The target is a Cupin 2 conserved barrel domain-containing protein from Alphaproteobacteria.

Target sequence: MILDVSGISSDALVKYHKLYSDPDGESHWKIVEVPLEEKSFAPPAKSIEVSRPDAVRQMLFLRLRAGWNEPVHPTPVAQKLICLAGAVRVTTSDGMCQDIGPGDVWHMQDTHGKGHHTVVTSDCDFEAVIIQYD

Starting minibinder sequence: SKAAKARTERRVDSGAIKQSSKVNDKIDEKIAPLSKREEEAAGGGKLSEAERAQIQAKKNELRKIREAHYKKMVAERAKLVAAVDKAFQ

Backbone model:
Amino acid sequence: MILDVSGISSDALVKYHKLYSDPDGESHWKIVEVPLEEKSFAPPAKSIEVSRPDAVRQMLFLRLRAGWNEPVHPTPVAQKLICLAGAVRVTTSDGMCQDIGPGDVWHMQDTHGKGHHTVVTSDCDFEAVIIQYD
Amino acid sequence: SKAAKARTERRVDSGAIKQSSKVNDKIDEKIAPLSKREEEAAGGGKLSEAERAQIQAKKNELRKIREAHYKKMVAERAKLVAAVDKAFQ
Repeated sequence: MILDVSGISSDALVKYHKLYSDPDGESHWKIVEVPLEEKSFAPPAKSIEVSRPDAVRQMLFLRLRAGWNEPVHPTPVAQKLICLAGAVRVTTSDGMCQDIGPGDVWHMQDTHGKGHHTVVTSDCDFEAVIIQYD
Repeated sequence: SKAAKARTERRVDSGAIKQSSKVNDKIDEKIAPLSKREEEAAGGGKLSEAERAQIQAKKNELRKIREAHYKKMVAERAKLVAAVDKAFQ
């Protein structure tokens, strides 16, 4: 593919924002690209591109009210958050910041350590889907 | 405009995170074998005093390198954010 560096290539755009703890308990952000594989799914429809499936335990919806700004904490259980509405600014203990808004996927994996700080930055409430793993 | 400023700020944050994660990956690669040695000892034996001291010294060195890098990245991000604020006044 021949694109200039300023163009976003859709070939590599399925991604999520991973928040994890290192062995010393410091939390960090990482951008993770999700590999997709072409698969025949529902003939006669064209093939689709899918990731490797993950087994999940449960799914739930959550809301943080506008103005949410609570103490630093680690994630109680490894999970992915899919933002539906609103926005948060999330600061890891190393000082990096990531905004999470509609369409972003946030993989929370800092299940120990110093944790992170979340602030609802939108005027409306933050609403999301949570996918929890075993 | 607010939208253009926000896009630029997201680029600054994304760049800082990409650079930080490169350093974190390298440090994690060096820590992994040290942690593996500690796990093996806990599973059936104990580390000697000398081995324990070596592992701690190596881990402390790596922690200092990582911490210095965090401080540098936070400072660089702060400078870029300030420049964005000024450009969009």

All structures and binding effects described here are computed predictions, not laboratory measurements.

## Ser20Arg

In your opinion, does Ser20Arg push the binder's affinity up or down?

Prediction: Down.

Ser20, on the binder's first helix, only grazes target Asp94. Arginine forms a salt bridge there, but binder Tyr70 trades its packing against target Glu26 and His28 for other contacts, and binder Asp28 ends up near the like charge of target Asp22. These shifts may outweigh the new bridge. The starting design stays.

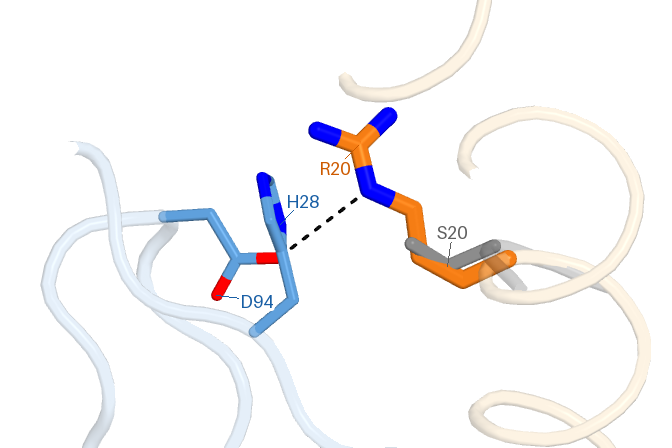
Ser20Arg beside target His28 and Asp94, with the old side chain in gray, the new one in orange and target residues in blue. Throughout, dashed lines are the polar contacts of just the one model drawn; the text goes by what most predictions agree on, which may be fewer bonds.

## Asp13Gly and Ser20Ala

True or false: Asp13Gly with Ser20Ala makes a weaker binder.

Prediction: True, it becomes far weaker.

First-helix Asp13 pairs with target Arg89, a salt bridge glycine cannot make, and glycine also tends to loosen helices. Either effect could matter, but the mutant cannot be placed reliably on the target, and alanine's share is unknown. Neither replacement is kept.

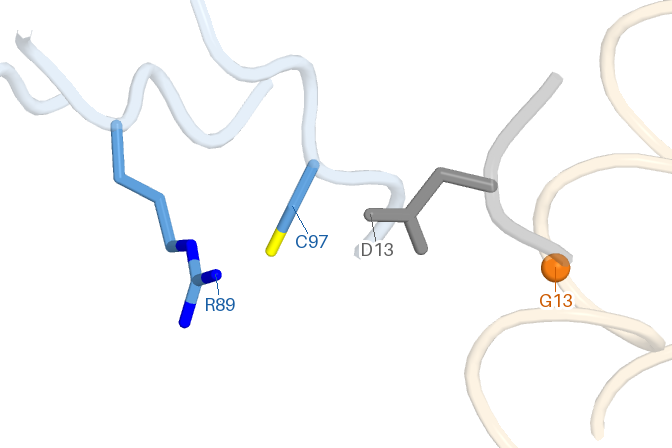
Asp13Gly with target Arg89 and Cys97.

## Tyr70Lys

If Tyr70Lys goes into the binder, is the complex more or less stable?

Prediction: Much more stable.

Tyr70, on the second helix, rests against target Glu26, His28 and Asp94. Lysine still lies against both acidic residues and adds a salt bridge to Glu26. A flexible, positive side chain seems to suit this patch, even with target Lys114 nearby. This mutant becomes the best design so far.

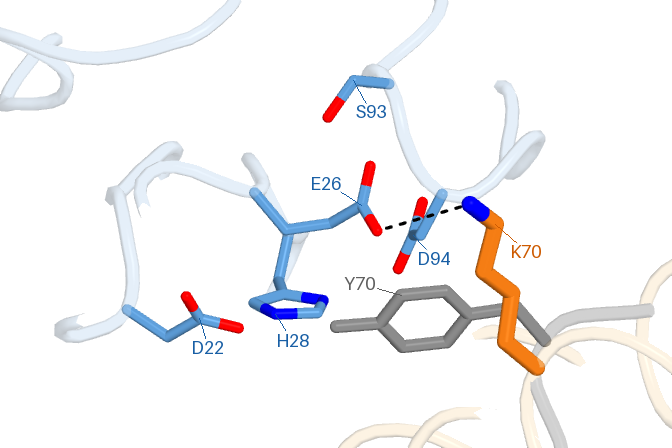
Tyr70Lys among target Asp22, Glu26, His28, Ser93 and Asp94.

## Asp25Trp

Is the Asp25Trp mutant predicted to bind more strongly than the best design so far?

Prediction: No, it appears to bind far more weakly.

Asp25, on the first helix, forms a salt bridge with target Lys30. Tryptophan removes the charge and adds bulk, which may be why no dependable bound arrangement emerges. Aspartate stays.

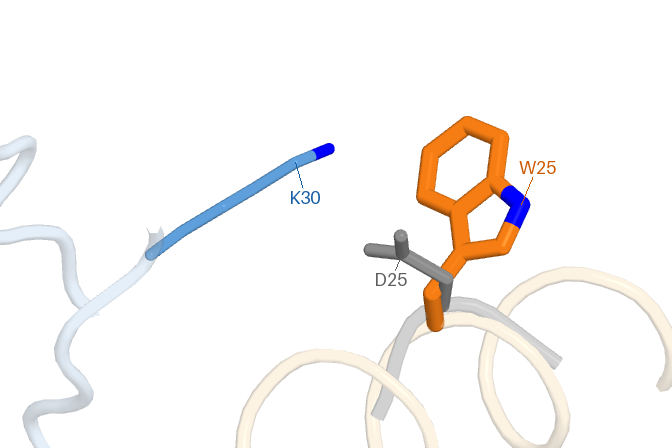
Asp25Trp near target Lys30, overlaid on the earlier design's pose.

## Met73Leu

Consider Met73Leu. Does it raise, lower or preserve binding?

Prediction: It lowers binding sharply.

At this second-helix position, methionine and leucine alike only brush target Met96. The one change elsewhere is that binder Lys70 no longer sits near target Lys114. The contacts do not explain so large a loss. Methionine is retained.

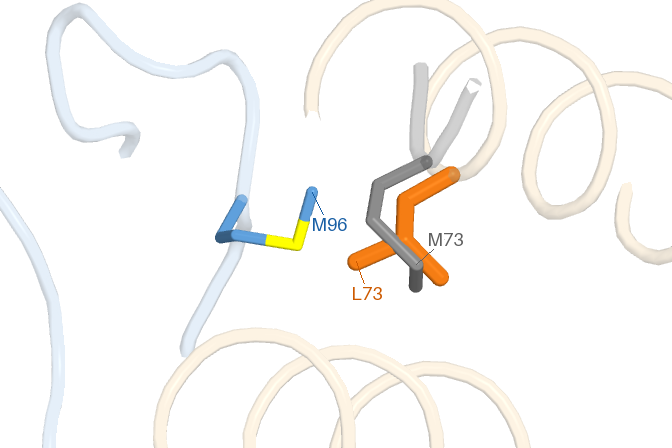
Met73Leu beside target Met96.

## Asn24Lys and Met73Tyr

Suppose your budget covers only mutants that improve binding. Does Asn24Lys with Met73Tyr qualify?

Prediction: It doesn't; binding falls steeply.

First-helix Asn24 lies against target His28 and hydrogen bonds to it, while binder Met73 lightly touches target Met96. The mutant's placement is too uncertain to reveal new contacts. Since replacing Met73 with leucine is costly by itself, lysine cannot be singled out here. Both replacements are dropped.

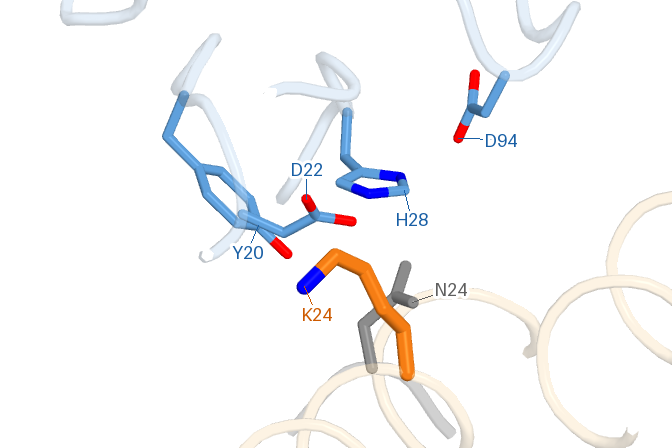
Asn24Lys with target Tyr20, Asp22, His28 and Asp94.

## Asp25Met

Would you say Asp25Met moves affinity up or down?

Prediction: Down, by a wide margin.

The salt bridge to target Lys30 disappears, and methionine finds no lasting partner. Binder Lys18 also loses its packing against target Ile31. Together with the tryptophan mutant, this suggests that position 25 needs its negative charge, so Asp25 remains.

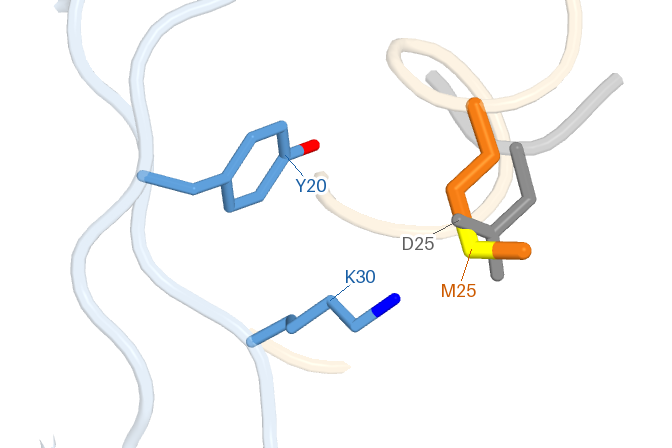
Asp25Met with target Tyr20 and Lys30.

## Arg63Leu and Lys70Glu

True or false: combining Arg63Leu and Lys70Glu weakens binding.

Prediction: True, and severely.

On the second helix, Arg63 and Lys70 form salt bridges with target Asp24 and Glu26, respectively. Leucine removes one positive charge and glutamate reverses the other, probably a poor match for this acidic surface. No trustworthy complex emerges, and the two effects cannot be separated. Neither replacement goes forward.

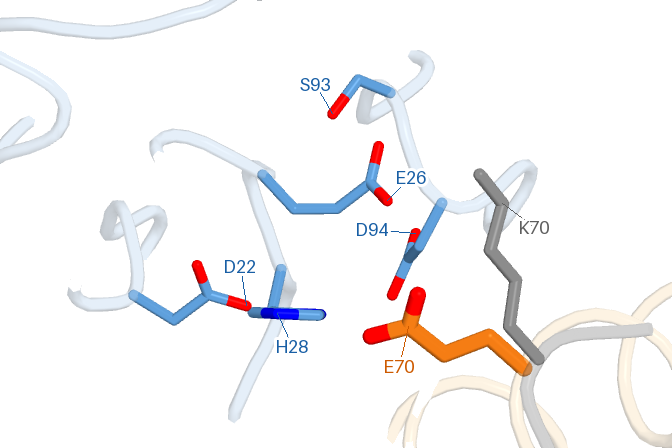
Lys70Glu overlaid on the earlier design's pose, with target Asp22, Glu26, His28, Ser93 and Asp94.

## Asp25Glu and Arg63Pro

With Asp25Glu and Arg63Pro in the binder, is the complex more or less stable?

Prediction: Less stable.

Glutamate preserves the salt bridge to target Lys30, though binder Ser21 stops packing against that lysine. Proline still touches target Asp24 but loses arginine's salt bridge and may distort the second helix. Proline is thus a plausible cause, but neither replacement is tested alone. Both are set aside.

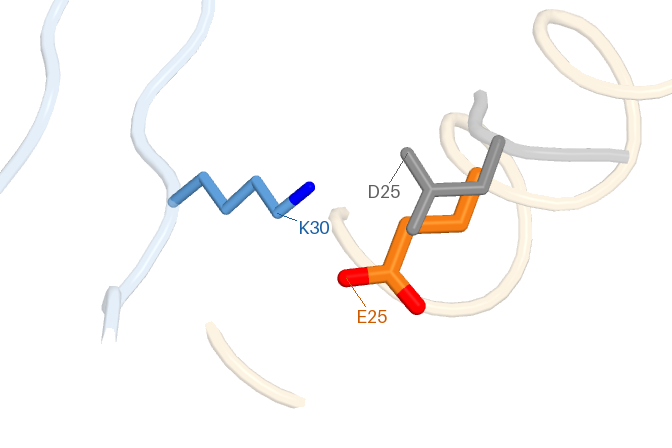
Asp25Glu beside target Lys30.

## Arg10Val and Asp13Lys

Is the mutant carrying Arg10Val and Asp13Lys expected to bind more strongly?

Prediction: No, it appears much weaker.

First-helix Arg10 only skims target Asp99, and valine makes no consistent contact. Binder Lys13 gains a salt bridge to Asp99, but puts a positive charge beside target Arg89, aspartate's former partner. Turning that attraction into repulsion probably hurts, though valine may contribute. The pair is not kept.

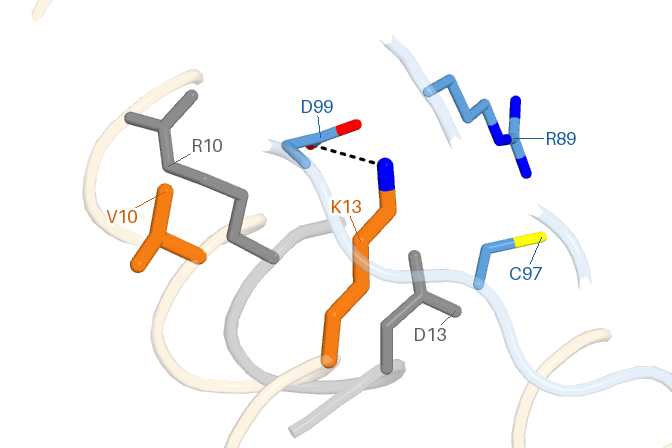
Asp13Lys and Arg10Val with target Arg89, Cys97 and Asp99.

## Val74Asn

Take Val74Asn. Does it raise, lower or preserve binding?

Prediction: It roughly preserves it.

Second-helix Val74 makes glancing contact with target Asp94, Gly95 and Met96. Asparagine adds a hydrogen bond to the Asp94 backbone, perhaps only repaying the cost of taking its amide out of water. Valine stays.

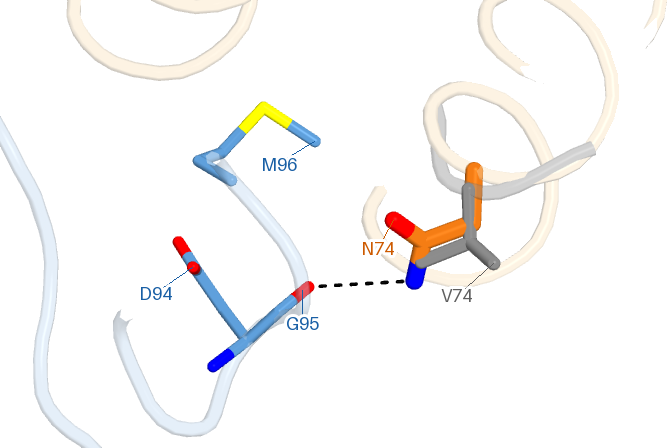
Val74Asn alongside target Asp94, Gly95 and Met96.

## Ile31Trp

You can afford only mutants that improve binding. Does Ile31Trp in the binder qualify?

Prediction: It qualifies; binding goes up.

In the best design so far, this first-helix isoleucine has no persistent contact with the target. The larger tryptophan reaches Pro23 in a target loop. Aromatic faces pack well against proline rings, which likely explains the gain. Trp31 is carried forward with Lys70.

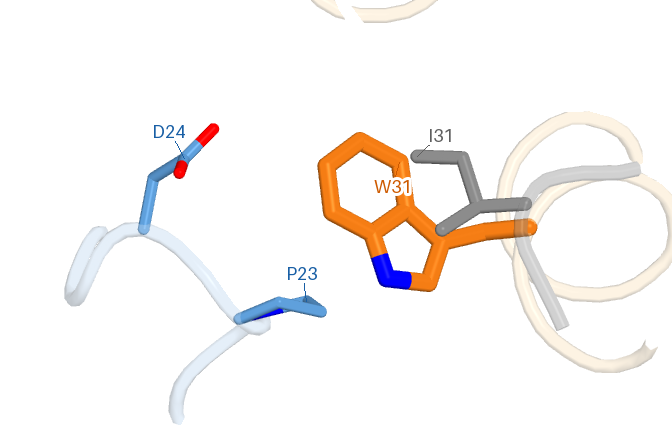
Ile31Trp with target Pro23 and Asp24.

## Lys18Val

What is your view: does Lys18Val send affinity up or down?

Prediction: Neither direction, it seems.

First-helix Lys18 leans against target Ile31, which the shorter valine hardly reaches. That packing apparently contributes little. With no predicted gain, lysine stays.

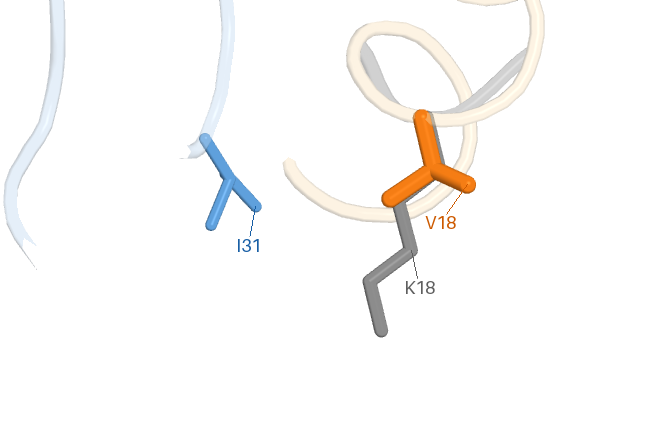
Lys18Val beside target Ile31.

## Lys70Met

True or false: Lys70Met weakens the binder's hold on the target.

Prediction: True, it becomes far weaker.

Methionine resembles lysine in length and flexibility but cannot form its salt bridge to target Glu26, and the mutant has no convincing docked position. This supports the idea that lysine's advantage lies in its charge. Lys70 is retained.

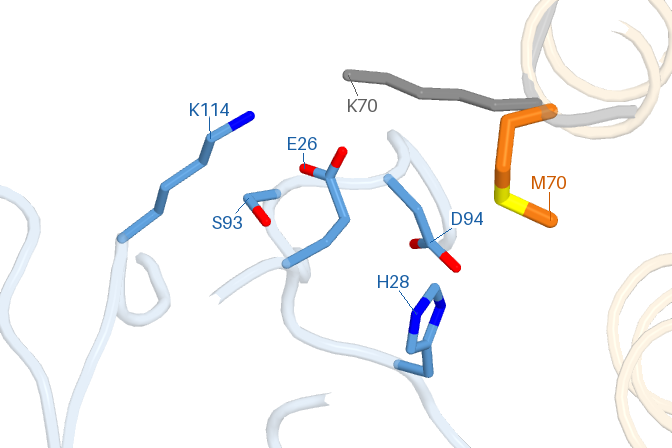
Lys70Met overlaid on the earlier design's pose, with target Glu26, His28, Ser93, Asp94 and Lys114.

## Asn24Gln and Val74Thr

If the binder takes Asn24Gln and Val74Thr, is the complex more or less stable?

Prediction: Less stable.

Glutamine stays against target His28 but loses asparagine's hydrogen bond, while threonine only grazes target Asp94. Binder Ala16 and Ile17 gain packing against target Met96, apparently without making up the difference. The contacts do not settle which replacement is responsible, and neither is kept.

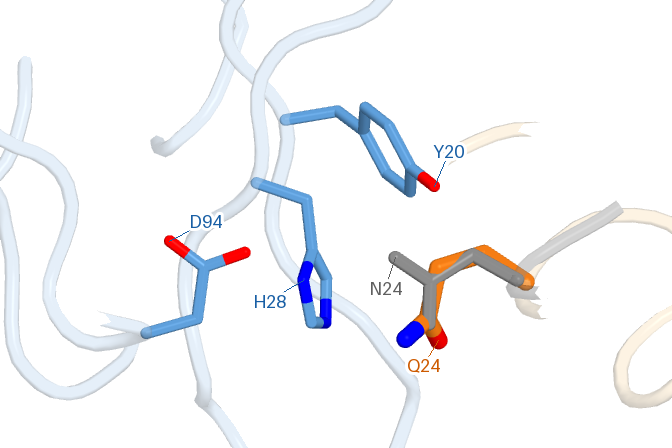
Asn24Gln with target Tyr20, His28 and Asp94.

## Ala16Leu and Asn24Tyr

Only mutants that improve binding fit your budget. Does Ala16Leu with Asn24Tyr qualify?

Prediction: It qualifies; binding rises.

On the first helix, Leu16 just brushes target Met96, as alanine does. Tyr24 gives up the hydrogen bond to target His28 but still packs there, and its broad ring may compensate in a way glutamine cannot. Elsewhere, binder Arg66 gains a salt bridge to target Asp24, and binder Met73 and Arg77 settle against target Met96. Neither replacement can take sole credit, and both are kept.

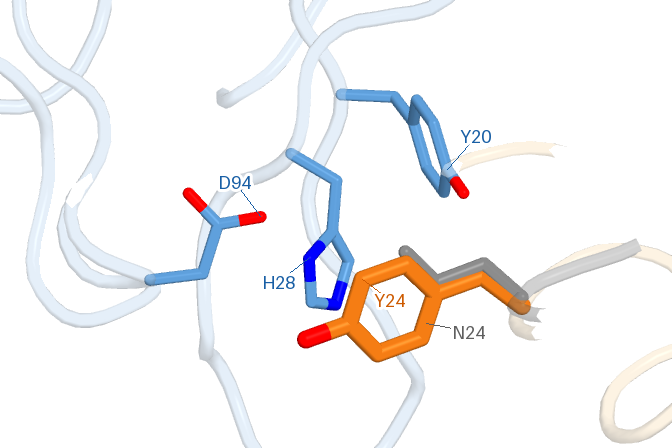
Asn24Tyr with target Tyr20, His28 and Asp94.

## What the predictions favor

The best design overall carries Ala16Leu, Asn24Tyr, Ile31Trp and Tyr70Lys, and is predicted to bind far better than the start.

Final sequence: SKAAKARTERRVDSGLIKQSSKVYDKIDEKWAPLSKREEEAAGGGKLSEAERAQIQAKKNELRKIREAHKKKMVAERAKLVAAVDKAFQ

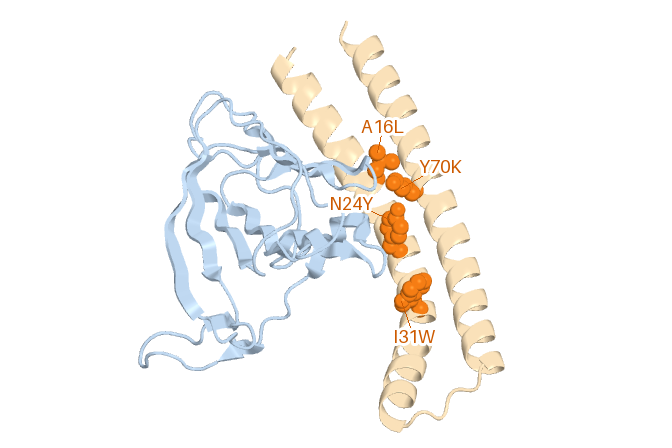
The whole final complex, with the target in pale blue, the binder in pale orange and side chains that differ from the start as orange spheres.

Above all, the predictions favor matched charges. The binder's second helix presents positive side chains to an acidic stretch of the target: Lys70 to Glu26, Arg63 to Asp24, and Arg66 to Asp22 and Asp24. Its first helix supplies negative ones, Asp25 for target Lys30 and Asp13 for target Arg89. The evidence is clearest at positions 70 and 25, where replacements are tested alone.

Around these pairs, the predictions favor tryptophan at binder position 31 against target Pro23, methionine at 73 beside target Met96, and tyrosine at 24 against target His28, at least when accompanied by Leu16. Binder positions 18 and 74 each tolerate the one replacement tested alone there.

The predictions argue against removing or reversing the paired charges, exchanging them for hydrophobic bulk and, less certainly, putting glycine or proline into the helices. A new salt bridge or hydrogen bond does not guarantee a predicted gain, especially when it disturbs contacts already in place.